The target was peptidase inhibitor family I36 protein.

Target sequence: MISKPTARLAATLLAIGTAMTTSAAAQAASCPSGQFCAWTDADFGGQRTNWSGDDHDWEDPIQDQDSSWANHGISGPGIKDHVQVYENPGLVGFGTVCLGPGQEITSNGWANDSGDSHTWKMEC

Starting minibinder sequence: SERNAAKKRLRRKLERIVEEGVKAGKTPDEIIAEVEKEVEENGFGEYLPQILAGVREMIEKARAALQ

The two are predicted to dock like this:
């Protein structure tokens, strides 16, 4: 009778990952240079979406869920470094927030959960 | 939510105030005064600076469209 060693999982190593809480400042700093970031929660919390260009049709998770924003766009002569968010796809309807270069917004009760598109522009 | 619906209703009212005001030849200051009254009456006065930023953009677009 041939006994095969059953592969004993002698140890499923429990990967005890260190749960790390990340501060709002660290979350905002995580926004890549040259990009615009939006988060689903206030204070740069929840899920982050980021862009280097325009987006005329936001998708999940950020569509109508944006609650904080950071503009890490590059500045310089002739560079569109301001970000305007709009309440509808296609850059139509009411502008909700406009962020200058380096601006970070932890919350905005008027604009909260309302964004559906954005574009880069020369000024707010 | 009811608050988001109220924001959308207010945005539509403000769009009409701007469009009609520009067509009637009102100055930006006159249009902004009407907007301020409407915003306060709808209970969004705490957001007035944010609202006026969007309103000023709409006024400039509507005035340019008349050129």
């Amino acid at each position: 009778m041939i006994s095969k060693p059953t592969a004993r999982l002698a140890a499923t190593l429990l990967a005890i990952g260190t749960a790390m809480t990340t501060s709002a400042a660290a979350q905002a700093a995580s926004c890549p240079s040259g990009q615009f970031c939006a988060w689903t929660d206030a204070d740069f919390g929840g899920q982050r979406t980021n862009w280097s260009g325009d987006d005329h049709d936001w998708e999940d998770p950020i569509q109508d869920q944006d609650s904080s924003w950071a503009n890490h766009g590059i500045s310089g002569p002739g560079i569109k470094d301001h970000v305007q968010v709009y309440e509808n796809p296609g850059l139509v309807g009411f502008g909700t927030v406009c962020l200058g270069p380096g601006q970070e917004i932890t919350s905005n009760g008027w604009a909260n959960d309302s964004g559906d598109s954005h574009t880069w522009k020369m000024e707010c | 939510s009811e608050r988001n619906a109220a924001k959308k209703r207010l945005r539509r009212k403000l769009e009409r105030i701007v469009e009609e005001g520009v067509k009637a030849g009102k100055t930006p200051d006159e249009i902004i005064a009407e907007v301020e009254k409407e915003v306060e009456e709808n209970g969004f006065g705490e957001y007035l600076p944010q609202i006026l930023a969007g309103v000023r953009e709409m006024i400039e677009k509507a005035r340019a469209a008349l050129q």

Every structure here was predicted, and every binding outcome was computed from those structures rather than measured.

The first candidate changed R to W at position 11, in the binder's first helix, and predicted affinity fell sharply. The arginine had formed a salt bridge with target E87, lain against target F94 and W110, and donated a hydrogen bond to the W110 backbone. With tryptophan, the binder could not be placed reliably on the target. A rigid, uncharged ring system probably could not replace a flexible chain ending in a positive charge.

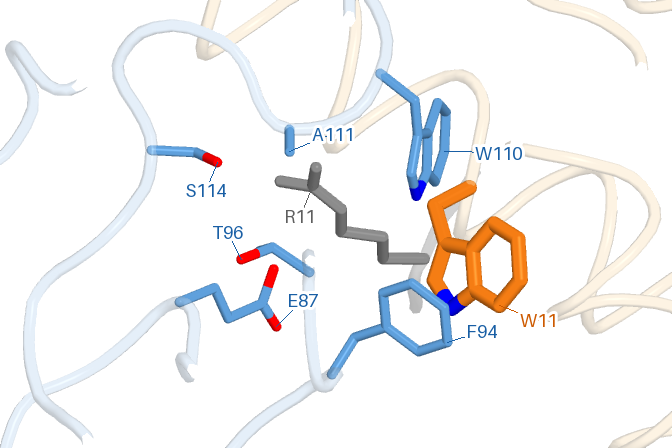
R to W at position 11, with the old side chain in gray, the new one in orange, and target residues including E87, F94 and W110 in blue. Each close-up shows one of several predicted models, with close polar atoms joined by dashes; only those that persist from model to model count as bonds in the text.

Changing Q to R at position 50, in the third helix, gave a binder predicted to bind more weakly than the starting design. The glutamine had rested against target W110, whereas the arginine variant had no dependable binding geometry. Extra length or positive charge may have been unwelcome there, although no new contacts were available to test that idea.

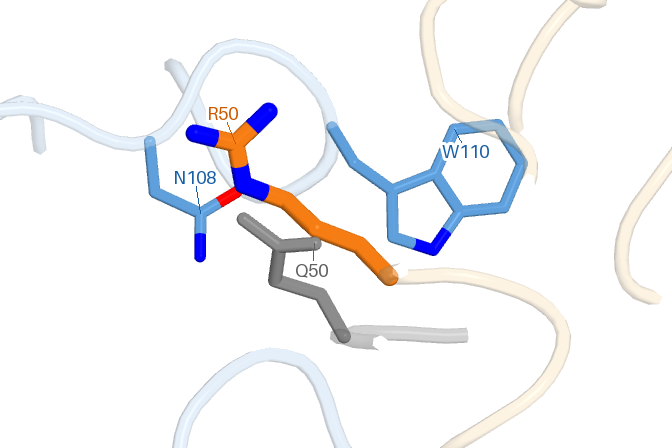
Q to R at position 50, beside target N108 and W110.

The mutation R to Y at position 11 was expected to reduce affinity. Tyrosine leaned on target G93 and F94 but made neither the salt bridge to E87 nor the hydrogen bond to the W110 backbone. The binder shifted: its R3 and K7 found new hydrogen bonds, while its L10 left target W110 and its R12 left target E87. This suggested that R11 helped to align the whole helix.

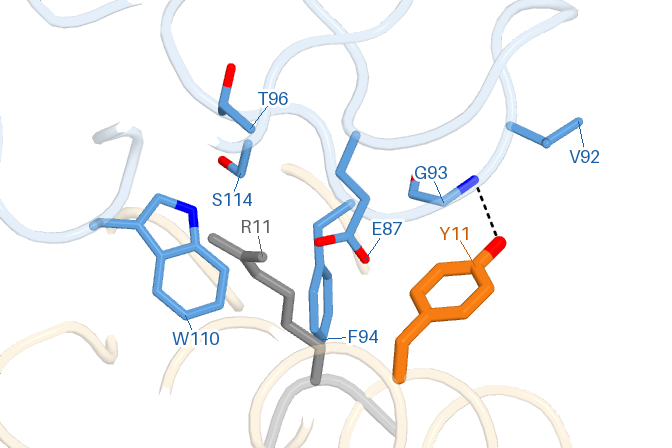
R to Y at position 11, with target E87, G93, F94 and W110.

With P to A at position 49, in the third helix, predicted affinity rose. Neither residue made a lasting contact with the target, but binder Q50 gained a hydrogen bond to target N108, binder I51 reached target F94, and binder R11 settled against target E87. Proline restricts the backbone and lacks an amide hydrogen, so alanine may have let the helix present its neighbors more favorably. This candidate became the best design so far.

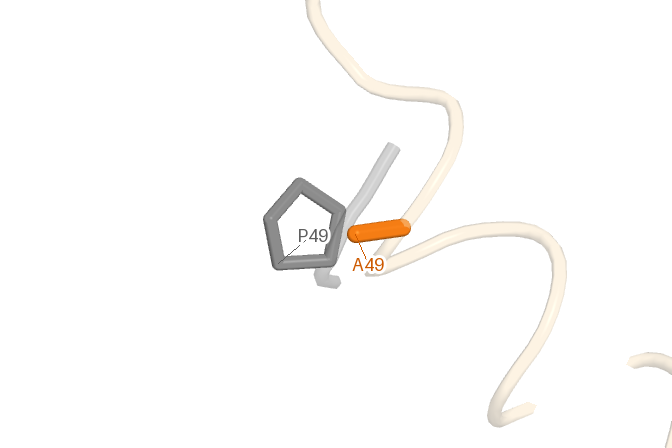
P to A at position 49, with no target residue near enough to be drawn.

On that new background, L to V at position 14 lowered predicted affinity. Both side chains reached from the first helix to target F94, so the contacts alone did not explain the difference. Valine is shorter and less suited to a helix, and it may have covered the aromatic ring less well. Leucine was retained.

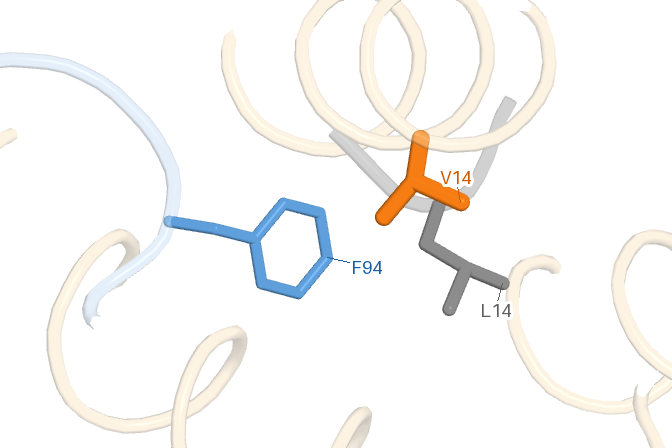
L to V at position 14, next to target F94.

A candidate carrying L to F at position 10, one helical turn earlier, was predicted to bind about as tightly as the best design so far. Phenylalanine met target W110 just as leucine had. Elsewhere, binder K7 lost hydrogen bonds to the backbone of target W110 and N112, and binder I51 parted from target F94. The larger ring apparently offered no net benefit, and it was not kept.

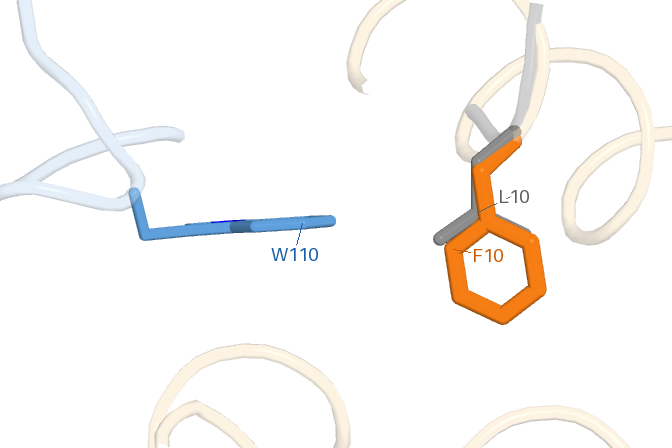
L to F at position 10, next to target W110.

Predicted affinity held steady after R to G at position 12. Glycine removed a salt bridge between the first helix and target E87 and made no stable contact of its own. That bridge seemed dispensable, perhaps because binder R11 already paired with the same carboxylate. The best design so far kept its arginine.

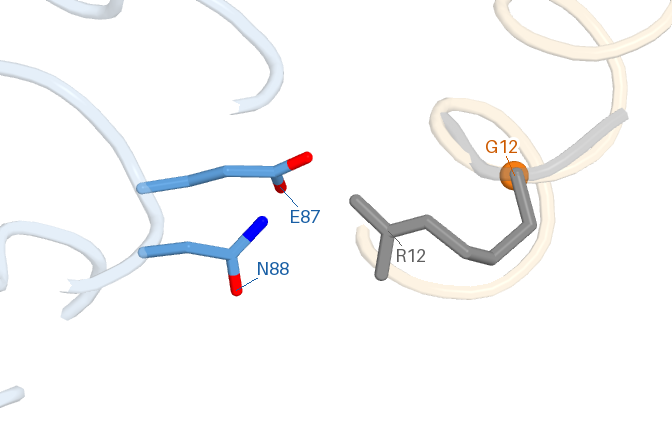
R to G at position 12, near target E87 and N88.

The mutation R to H at position 11 was expected to reduce affinity greatly. In the best design so far, this arginine touched target E87, F94 and W110, paired with the charge of E87, and hydrogen-bonded to S114 and the W110 backbone. The histidine variant yielded no trustworthy model of the complex. Being shorter and mostly neutral, histidine presumably could not span those partners.

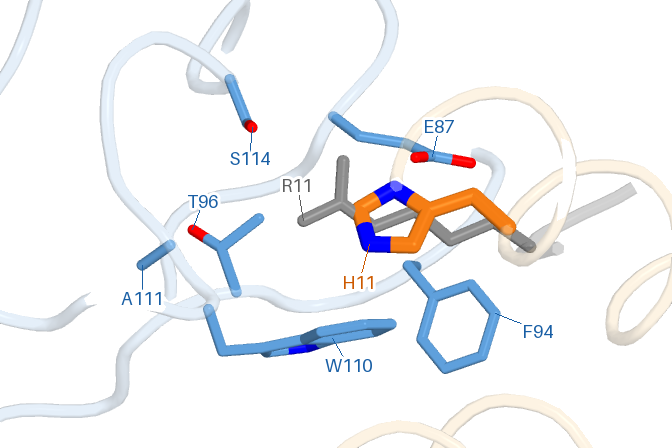
R to H at position 11, among target E87, F94, W110 and S114.

Changing E to M at position 15, in the first helix, left predicted affinity essentially unchanged. The glutamate had sat close to the like charge of target E87, and methionine removed that pairing while making contact with target G93. Relieving repulsion can help, but here it may have been mild already, softened by the binder's nearby arginines. The mutation was not carried forward.

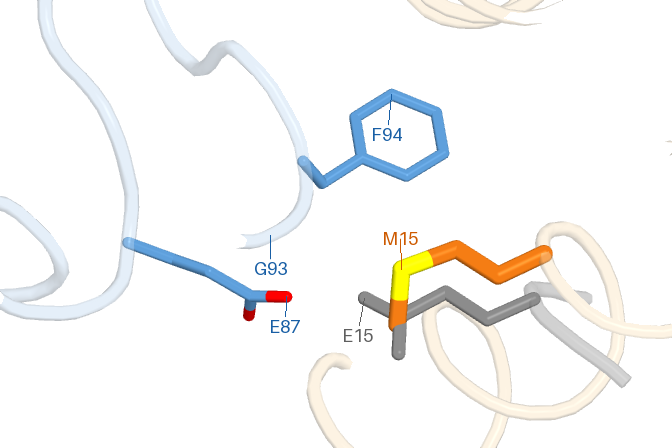
E to M at position 15, with target E87, G93 and F94.

The candidate with F to L at position 44, in the loop before the third helix, was predicted to bind more weakly. Phenylalanine had pressed against target W110, whereas leucine had no consistent partner. New hydrogen bonds from binder E15 to the backbone of target F94, and from binder K61 to target Y86, did not compensate. Reaching W110 from this position seemed to require a larger side chain.

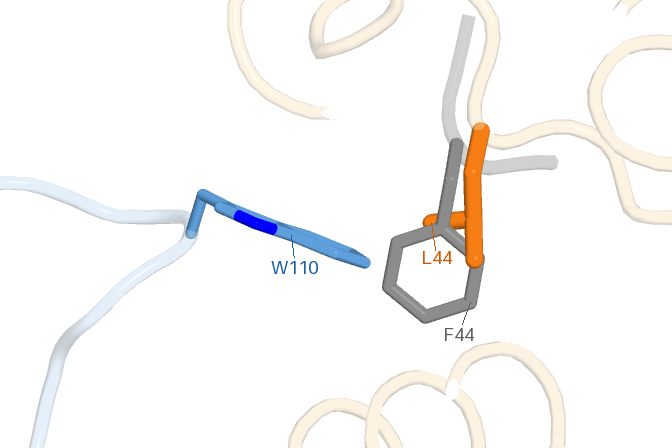
F to L at position 44, beside target W110.

In the same loop, Y to T at position 47 caused a large fall in predicted affinity. The tyrosine had lain across target G109 and W110, and with threonine the binder had no well-defined placement. Glycine leaves the backbone exposed, offering a surface that suits a flat ring, and a short, branched side chain probably could not cover it.

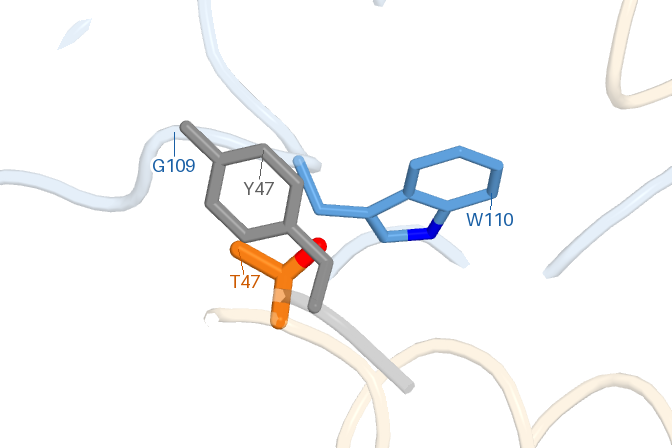
Y to T at position 47, near target G109 and W110.

Changing F to W at position 44 produced a large rise in predicted affinity. Where phenylalanine had touched only target W110, tryptophan covered both G109 and W110. Binder Y47 also gained a contact with target N108 and a hydrogen bond to the G109 backbone, although binder R11 lost its close packing with target E87. The broader ring likely filled the space better and helped seat the loop. This candidate, carrying W44 and A49, became the best design so far.

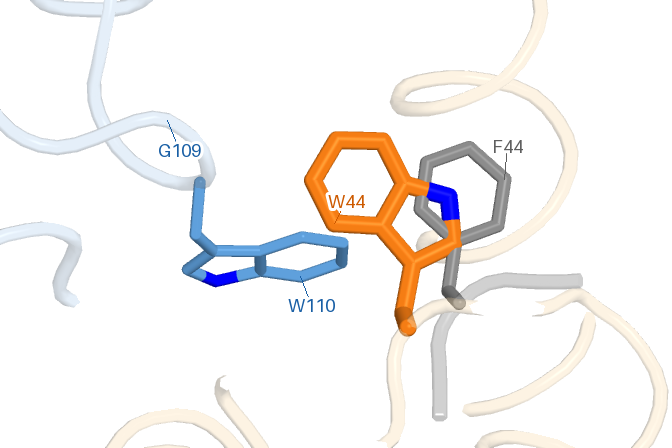
F to W at position 44, near target G109 and W110.

Against that design, Y to N at position 47 was expected to reduce affinity. Asparagine still touched target W110, but it gave up the tyrosine's contacts with target N108 and G109, including the backbone hydrogen bond. A small amide apparently lacked the reach and surface to engage this stretch of target loop.

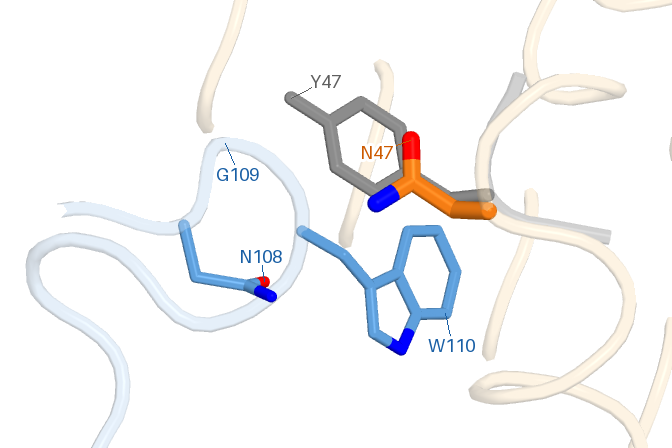
Y to N at position 47, with target N108, G109 and W110.

The mutation E to M at position 15, now made alongside binder W44, had little effect on predicted affinity. The like-charge pairing disappeared, but methionine only grazed target E87, G93 and F94, and binder R12 lost its salt bridge to E87. Methionine seemed to find no useful hydrophobic niche on either background, and glutamate stayed.

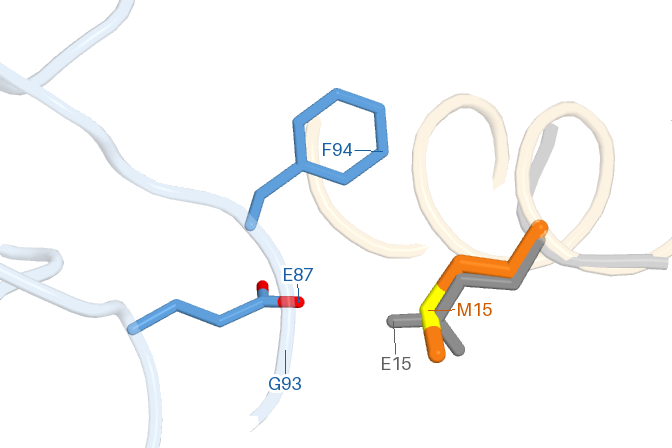
E to M at position 15, near target E87, G93 and F94.

With Y to Q at position 47, the binder was predicted to bind more weakly. Glutamine held no persistent contact with the target, leaving the tyrosine's interactions with target N108, G109 and W110 unreplaced. Since threonine and asparagine had also fallen short, the ability to hydrogen-bond looked insufficient without the aromatic ring.

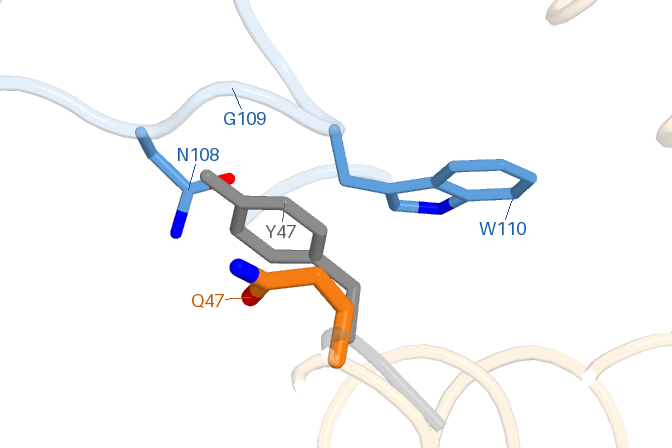
Y to Q at position 47, beside target N108, G109 and W110.

Changing K to H at position 7, in the first helix, made predicted affinity fall steeply. Lysine had lain along target W110 and hydrogen-bonded to the backbone of G109, W110 and N112. Histidine preserved only the interactions with W110. Meanwhile, binder E15 gained contact with target F94, and binder R12 lost its salt bridge to target E87. One possible cause was an awkward fit of the rigid ring against the target loop.

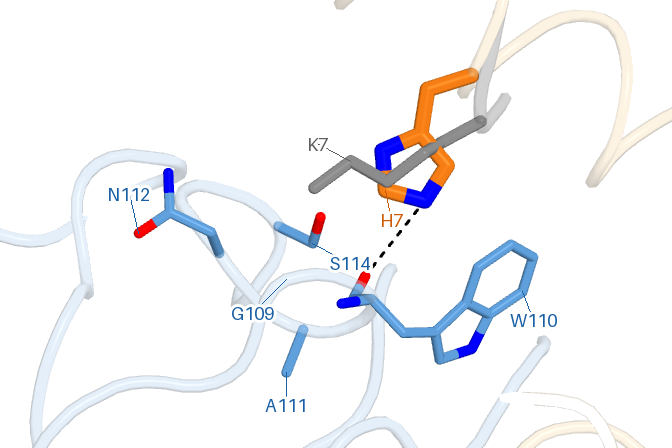
K to H at position 7, with target G109, W110 and N112.

The mutation K to A at position 7 was expected to enhance affinity. Alanine kept contact with target W110 while giving up all of the lysine's hydrogen bonds, so their loss alone could not explain the histidine result. Binder N4 now hydrogen-bonded to target N112 and D113, and binder R11 again lay against target E87. A small, helix-favoring residue may have let the helix settle against the target loop. With A7 joining W44 and A49, this became the best design so far.

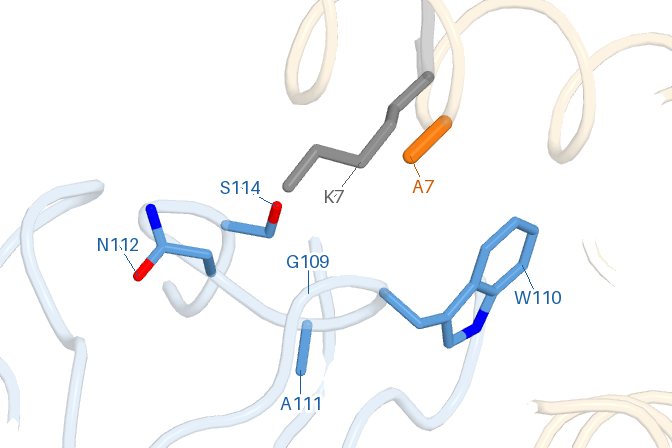
K to A at position 7, with target G109, W110 and N112.

After P to V at position 28, in the second helix, predicted affinity was about the same. Neither residue engaged the target consistently, and binder E15 lost its contact with target F94 at no evident cost. Replacing a proline was therefore no general recipe for improvement, and this one remained.

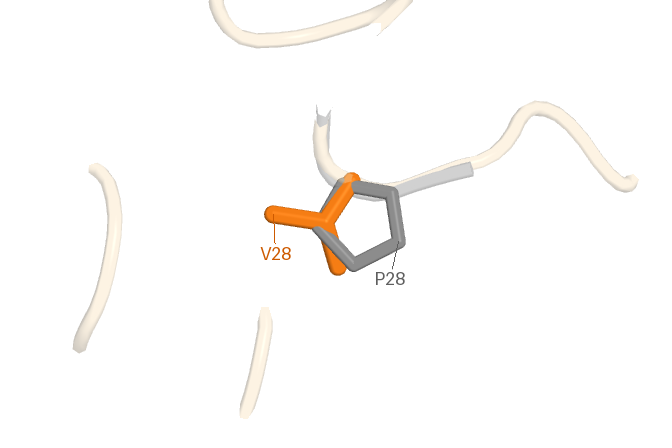
P to V at position 28, with no target residue within drawing range.

The candidate with R to N at position 11 was predicted to bind far more weakly. Arginine had linked target E87, F94, W110 and S114, whereas the asparagine variant could not be positioned with any certainty. Its short, neutral side chain probably lacked the combination of reach and charge, as tryptophan, tyrosine and histidine had.

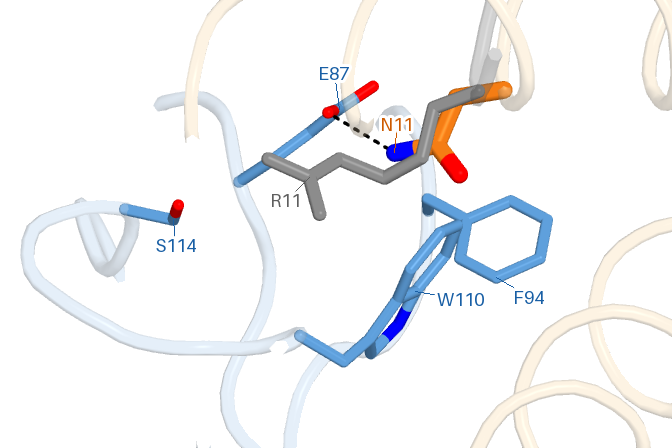
R to N at position 11, among target E87, F94, W110 and S114.

The best design overall combined P to A at position 49, F to W at position 44 and K to A at position 7. It was predicted to bind far more tightly than the starting design, and its interface was modelled with confidence.

Final sequence: SERNAAAKRLRRKLERIVEEGVKAGKTPDEIIAEVEKEVEENGWGEYLAQILAGVREMIEKARAALQ

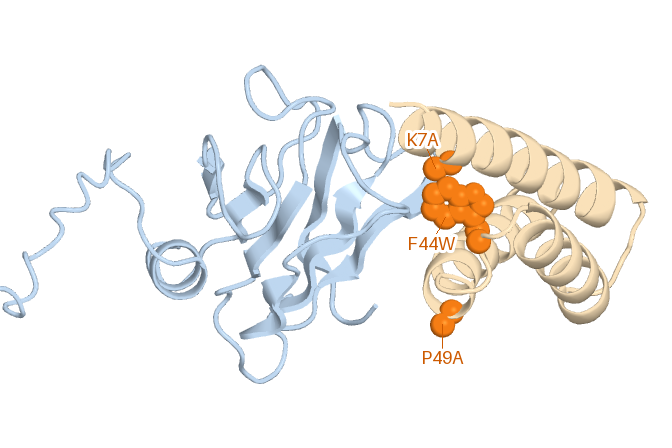
The whole final complex, with the target in pale blue, the binder in pale orange, and side chains that differ from the start as orange spheres.

Taken together, the predictions favored a binder that enclosed the target's aromatic residues W110 and F94. Binder A7, L10, W44, Y47, Q50 and I51 gathered around W110, while binder L14, E15, V55 and M58 met F94. Binder R11 touched both rings and paired with target E87, and every replacement tried there lowered predicted affinity. Further hydrogen bonds ran from binder N4 to target N112 and D113, from binder Q50 to target T96 and N108, and from binder E57 to target Y86, although positions 4 and 57 were never varied.

On the binder, the predictions thus favored arginine at position 11 and broad aromatic rings in the loop, with tryptophan at 44 and tyrosine at 47. They preferred small, helix-forming alanine at 7 and 49, leucine over valine at 14, and glutamine over arginine at 50. Positions 10, 12, 15 and 28 tolerated the mutations tried without benefiting. The changes to avoid, by these predictions, were replacing R11, putting histidine at 7, and shrinking the side chains at 14, 44 or 47 that covered the target's aromatic rings.